How does a protein grip a site where greasy side chains, charges and backbone hydrogen-bonding groups all lie close together? Each needs a different kind of partner, in just the right place. That is the problem posed by this DUF2442 domain-containing protein from Ignavibacteria, and our binder is a nanobody. The structures are computed, and every effect on binding is a prediction model's judgment of the interface, not a measurement.

The target: MPRLVSVKPNDSLKIFLRYEDGVEGHIDLSKTIDRNGFDELRDYSQFSKIYFDEHTDELCWPCGVRMCTNALYRQVSLLSLMNRLKISIDNV

The starting nanobody: QVQLQESGGGLVQPGGSLRLSCAASGSIGPINFMGWYRQAPGKQREQVATIFDDGSTRYADSVKGRFTISRDNAKNTVYLQMNSLKPEDTAVYYCNAIEVGRSGLGRHSWGQGTQVTVSS

Modelled complex:
Amino acid sequence: MPRLVSVKPNDSLKIFLRYEDGVEGHIDLSKTIDRNGFDELRDYSQFSKIYFDEHTDELCWPCGVRMCTNALYRQVSLLSLMNRLKISIDNV
Amino acid sequence: QVQLQESGGGLVQPGGSLRLSCAASGSIGPINFMGWYRQAPGKQREQVATIFDDGSTRYADSVKGRFTISRDNAKNTVYLQMNSLKPEDTAVYYCNAIEVGRSGLGRHSWGQGTQVTVSS
Repeated sequence: MPRLVSVKPNDSLKIFLRYEDGVEGHIDLSKTIDRNGFDELRDYSQFSKIYFDEHTDELCWPCGVRMCTNALYRQVSLLSLMNRLKISIDNV
Repeated sequence: QVQLQESGGGLVQPGGSLRLSCAASGSIGPINFMGWYRQAPGKQREQVATIFDDGSTRYADSVKGRFTISRDNAKNTVYLQMNSLKPEDTAVYYCNAIEVGRSGLGRHSWGQGTQVTVSS
């Protein structure tokens, strides 16, 4: 799997991810946070402390929440493809 | 690579106090998060206290009001003041440091651990 090379949070509970193969995109984590009861992450001062652990290949927050990047890569790849297809349709 | 040197562990009676120190060296840039974890025999390692680069702190519920984390940025040293110690606080305490780059990539560094024993 390609490595994650950038993660950037925003104040709408989204993260921008970029992978070494150029795949990139935003993932909305608001529903994941609600569904899993990660209430601490609704506070942007906590959410914004996201980092990628290069040793374990996980997205982490210092409060203890961790997420596997493999499923996120597939999701970002799909969203990136959908956006390219939407742009191509609009330009026809 | 950040290297971490812990000190201040030992044997103390219930109700006593200890102060742990962790000095960081070898950092190329600022260390974004520093903190303490602990692991008791037969238990998973758990977060105890974390201090962030903006000065905010986070504590485990089991230690709130008894433990205080602080940081000396000039020395890259973090301290854990442990008051009102209980036998349940007996564990190996590990210092942790996380450097986070502008791209959001983080590197964990761990100390060797220092034993804290609370026993009568």

Residues are numbered sequentially along each chain, without an antibody numbering scheme. The nanobody's CDR1 and CDR2 loops meet the target around K49 and P62, while CDR3 runs along the target's Y51 to E54. Each step makes one swap in the reference, the best design so far.

Is V100L worth keeping? V100, in the binder's CDR3, rests against the target's Y51. No, predicted binding declines. The variant has no reliable pose, so its contacts are unknown. Leucine branches farther from the backbone than valine and may fit the ring less neatly.

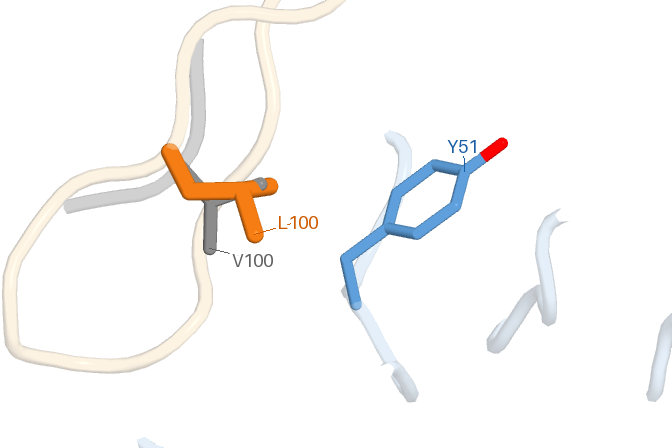
V100L beside target Y51, with the old side chain gray, the new one orange and the target blue. Throughout, dashed lines are the polar contacts of just the one model drawn; the text goes by what most predictions agree on, which may be fewer bonds.

Will the target be held less tightly after H108D? This CDR3 histidine hydrogen-bonds to target Y51 and touches both Y51 and D53. Yes, less tightly, the model predicts. No trustworthy pose emerges, but aspartate gives up a ring and would probably put negative charge near the acidic D53.

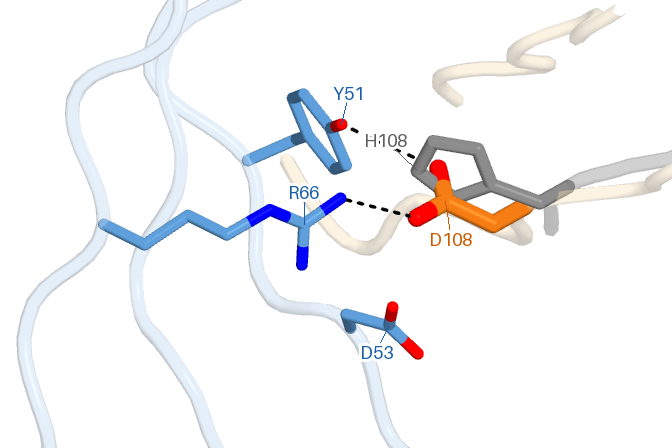
H108D with target Y51, D53 and R66.

Suppose we swap in I98W, changing another CDR3 residue that leans on target Y51. Is that an upgrade? No, a predicted downgrade. The model cannot place this variant with confidence. Tryptophan may simply be too bulky for the space isoleucine fills.

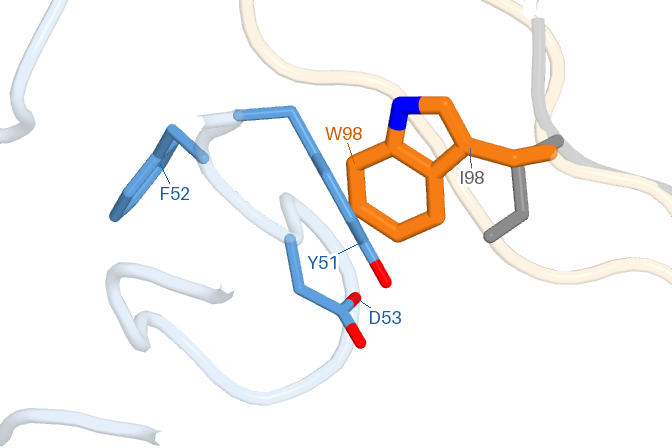
I98W, laid onto the earlier design's pose, with target Y51, F52 and D53.

Is binding lower or higher after F33W? F33, in CDR1, sits against the target's K49, Y51 and P62. Much higher, by prediction. Tryptophan keeps all three partners, and its broader ring probably covers them more fully. Binder G106 loses a backbone hydrogen bond to target E54, but the design still becomes the reference.

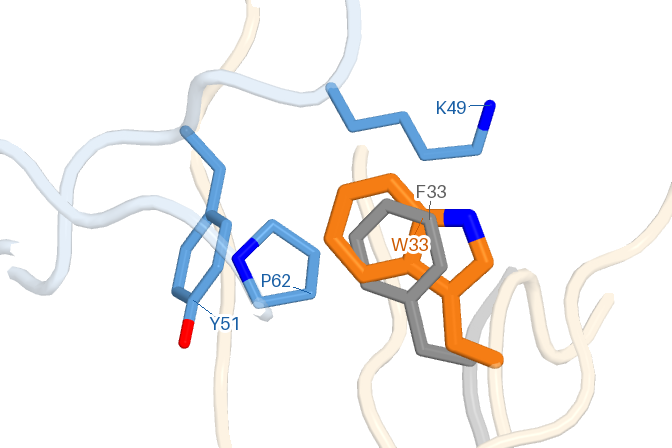
F33W with target K49, Y51 and P62.

Would G106R be worth adopting? This CDR3 glycine makes a backbone-to-backbone hydrogen bond with the target's F52. No, computed binding falls sharply. Without a dependable pose we can only infer why: the close approach may need glycine's tiny size or its unusual backbone angles.

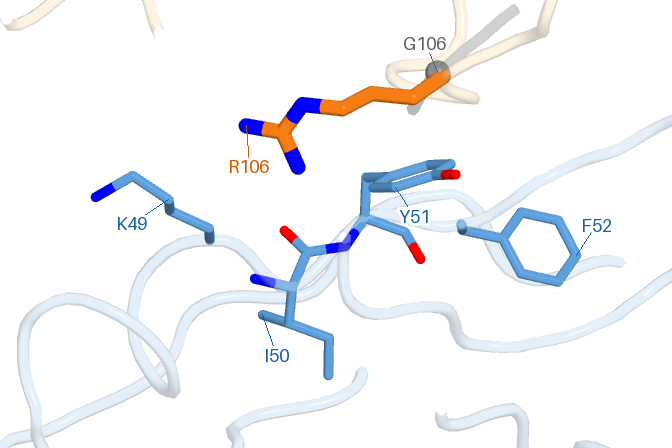
G106R, laid onto the earlier design's pose, with target K49, I50, Y51 and F52.

Does F52S loosen the hold? The binder has its own F52, in CDR2, lying against target K49 and P62. Yes, the predicted hold is far weaker, and the binder's placement becomes uncertain. Serine is probably too small and polar to cover the proline ring and the lysine's hydrocarbon stem.

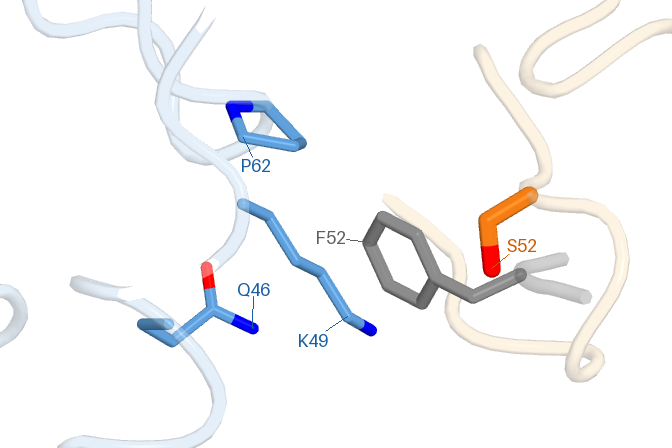
Binder F52S with target Q46, K49 and P62.

Would V100I, back at the valine touching target Y51, be an upgrade? Yes, a predicted upgrade. Isoleucine keeps that contact, and binder G106 regains its backbone bond to target E54. Unlike leucine, isoleucine preserves valine's branch next to the backbone while adding a carbon, which may give a snugger fit. The reference is now F33W/V100I.

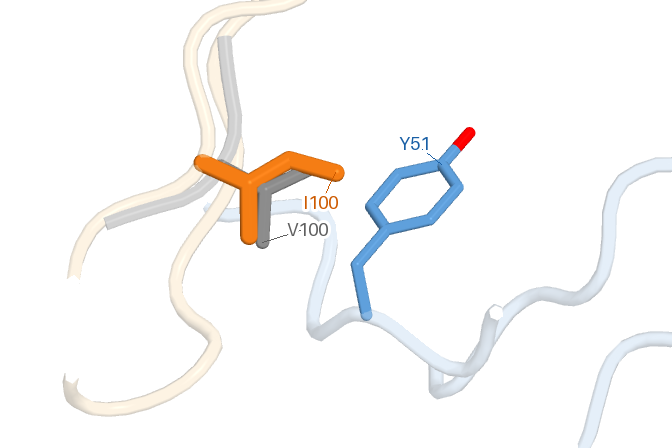
V100I beside target Y51.

Which way does binding move with F52W, enlarging the binder ring that covers target K49 and P62? Far lower, in the model. The new tryptophan reaches both, but binder W33 loses target K49 and Y51, and the G106 bond to target E54 goes too. Two tryptophans seem to crowd each other on this patch.

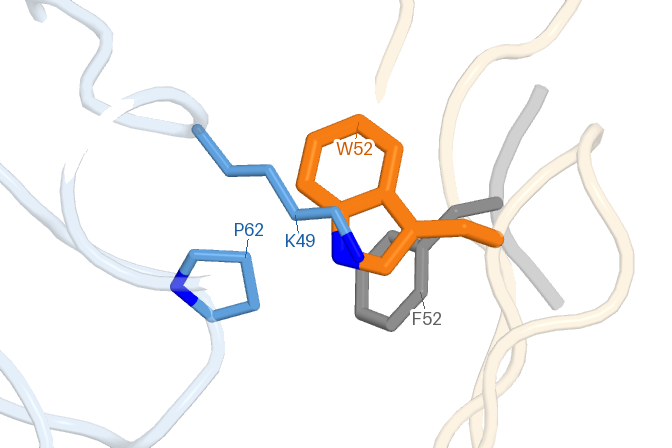
Binder F52W with target K49 and P62.

Is R58M a swap to keep? R58, in CDR2, forms a salt bridge with target E40 and lies against P62 and C63. Not especially, as predicted binding barely changes. Methionine gives up the bridge but retains the other two contacts, suggesting that a long, flexible chain does much of the work. The reference keeps arginine.

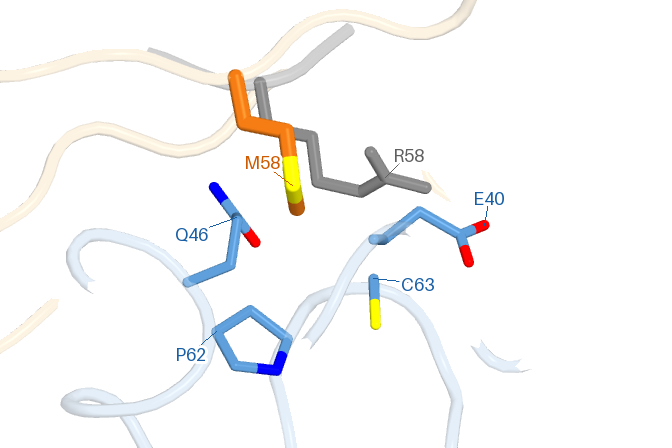
R58M with target E40, Q46, P62 and C63.

Will the grip be weaker after L105R? This CDR3 leucine touches the target's V5, F52 and E54. No, it is predicted to be tighter. Arginine lets go of V5 but stays against F52 and E54, and binder R107 now nestles against E54 too. Positive charge may suit this acidic spot, although R105 forms no salt bridge in this model. The reference becomes F33W/V100I/L105R.

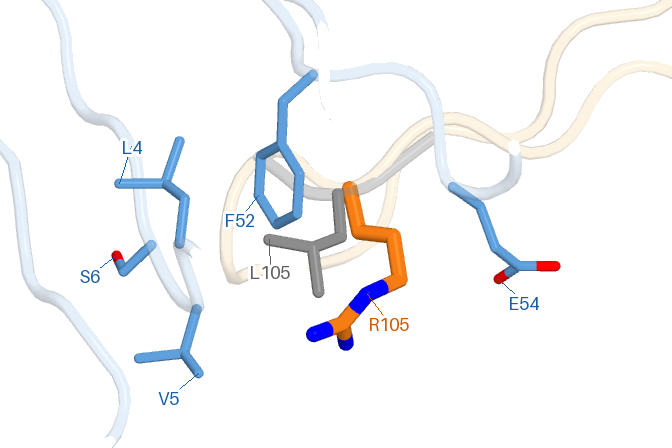
L105R with target L4, V5, S6, F52 and E54.

Suppose I100M replaces the isoleucine resting on target Y51. Is that an improvement? No, the model calls it a downgrade. Methionine still touches Y51. Binder S103 gains a hydrogen bond to the backbone of target V5, while binder R102 loses its backbone bond to target K8. Like leucine, methionine lacks the early branch that may steady this loop.

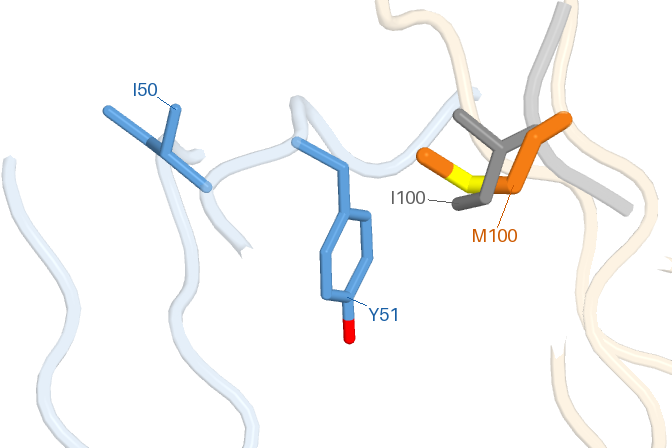
I100M with target I50 and Y51.

Does R102L raise or lower binding? This CDR3 arginine hydrogen-bonds to target K8 through its backbone. Neither: the prediction is essentially the same. Leucine makes no lasting contact with the target, so both the arginine side chain and that bond appear dispensable. The reference stands.

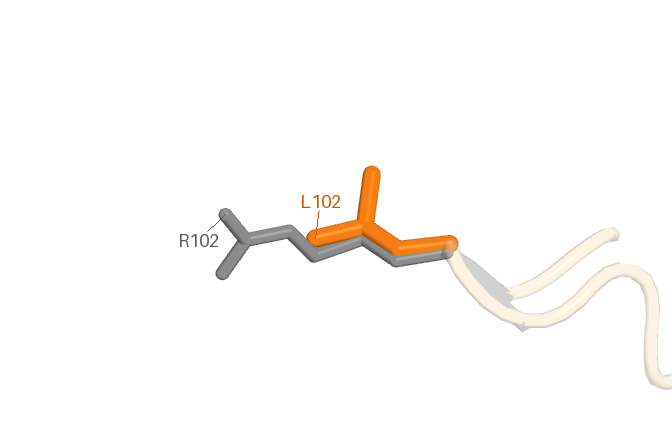
R102L, with no target residue close enough to be drawn.

Should we adopt F52D, putting an acid where the binder's ring meets target K49 and P62? No, predicted binding drops steeply. Aspartate touches K49 without forming a salt bridge and misses P62, while binder W33 loses K49. At target E54, binder R105 gains a salt bridge, but G106 loses its bond and R107 its close packing. Charge seems a poor substitute for a well-fitted ring.

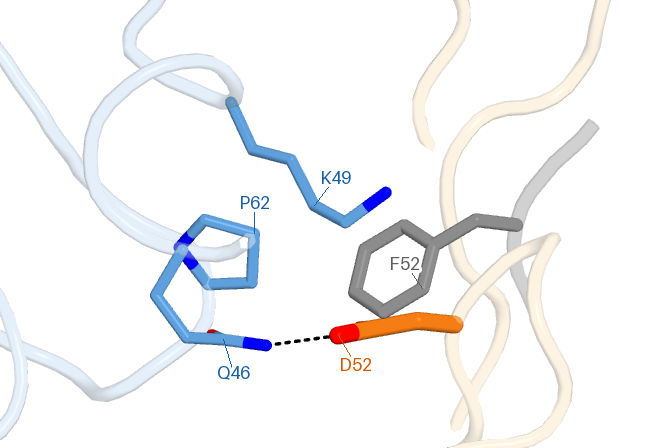
Binder F52D with target Q46, K49 and P62.

Is the target bound less tightly after R58Y, which replaces the arginine bridging to target E40 and touching P62 and C63? Yes, less tightly, by prediction. Tyrosine keeps P62 and C63 and adds a hydrogen bond to the C63 backbone, and the binder's framework Q47 now leans on P62. The salt bridge disappears, as does binder R102's bond to target K8. Earlier steps lost each at little cost, so the rigid ring may be the problem, though the contacts don't settle it.

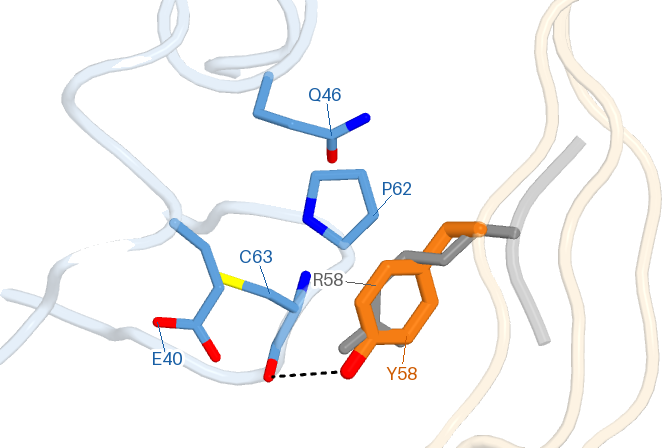
R58Y with target E40, Q46, P62 and C63.

What about S56G, at a CDR2 serine that only grazes target K49: would that be an upgrade? No, more of a wash in the model. Glycine has no consistent target contact, and there was probably little to lose. The serine stays.

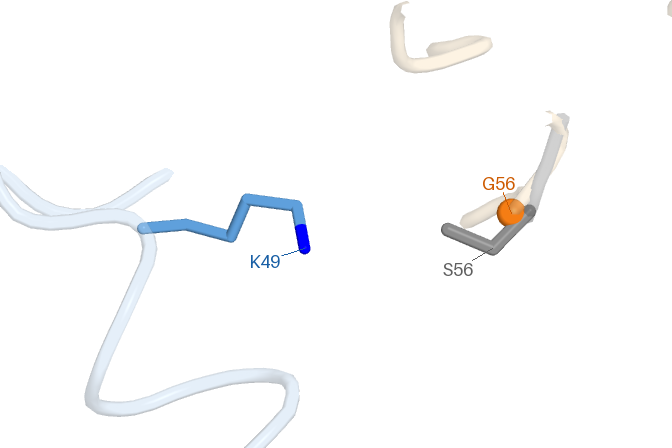
S56G near target K49.

Is binding higher or lower with R105Y, at the arginine lying on the target's F52 and E54? Much lower, the model says. Tyrosine keeps both partners, but binder R102 loses its bond to target K8, G106 loses its bond to target E54, and R107 no longer packs against E54. A stiff ring may displace the loop where leucine and arginine can adapt.

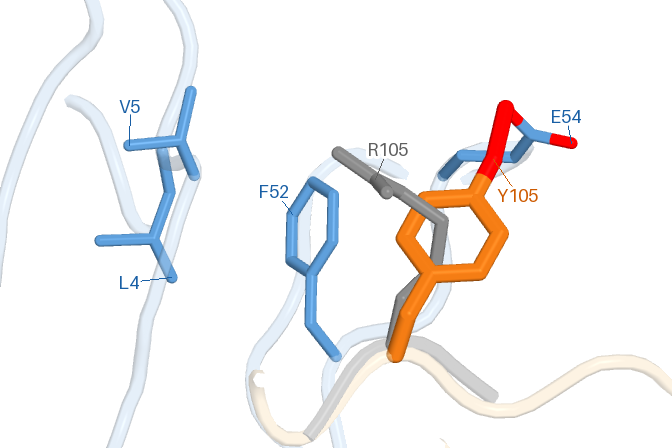
R105Y with target L4, V5, F52 and E54.

Is R107T worth carrying forward? This CDR3 arginine presses against target E54 and forms a salt bridge with it. Not especially, since computed binding hardly moves. Threonine makes no stable target contact, and the backbone bonds from binder R102 to target K8 and binder G106 to target E54 vanish. Binder R105, however, trades its packing on E54 for a salt bridge, which may compensate.

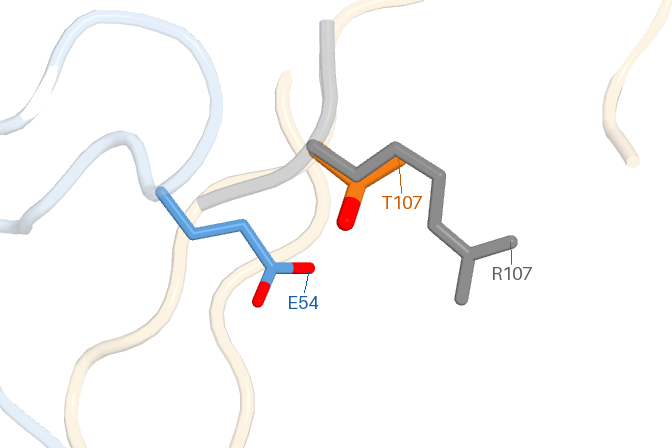
R107T near target E54.

The best design overall is F33W/V100I/L105R, with a confidently modelled interface and far better predicted binding than the start.

Its sequence: QVQLQESGGGLVQPGGSLRLSCAASGSIGPINWMGWYRQAPGKQREQVATIFDDGSTRYADSVKGRFTISRDNAKNTVYLQMNSLKPEDTAVYYCNAIEIGRSGRGRHSWGQGTQVTVSS

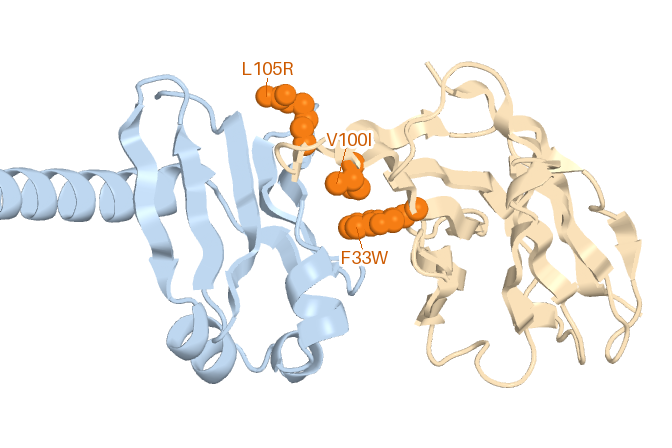
The final complex, with the target pale blue, the binder pale orange and the side chains that differ from the start as orange spheres.

So what does this target want? Over its K49, Y51 and P62, the predictions favor two well-matched binder rings: tryptophan at 33 and phenylalanine at 52, where smaller, acidic and larger replacements all fare much worse. Around target Y51, they favor isoleucine over tryptophan at binder position 98, histidine over aspartate at 108, and a side chain branched next to the backbone at 100, ideally isoleucine.

Where CDR3 pairs with the backbone of the target's F52 and E54, the predictions favor glycine at binder position 106 and arginine at 105. Position 58 accepts flexible arginine or methionine, while 56, 102 and 107 each tolerate the swap tried there. The salt bridges from binder R58 and R107 each look expendable. What the predictions mostly disfavor is misplaced bulk: tryptophan at 52 or 98, tyrosine at 58 or 105, and arginine in place of the glycine at 106.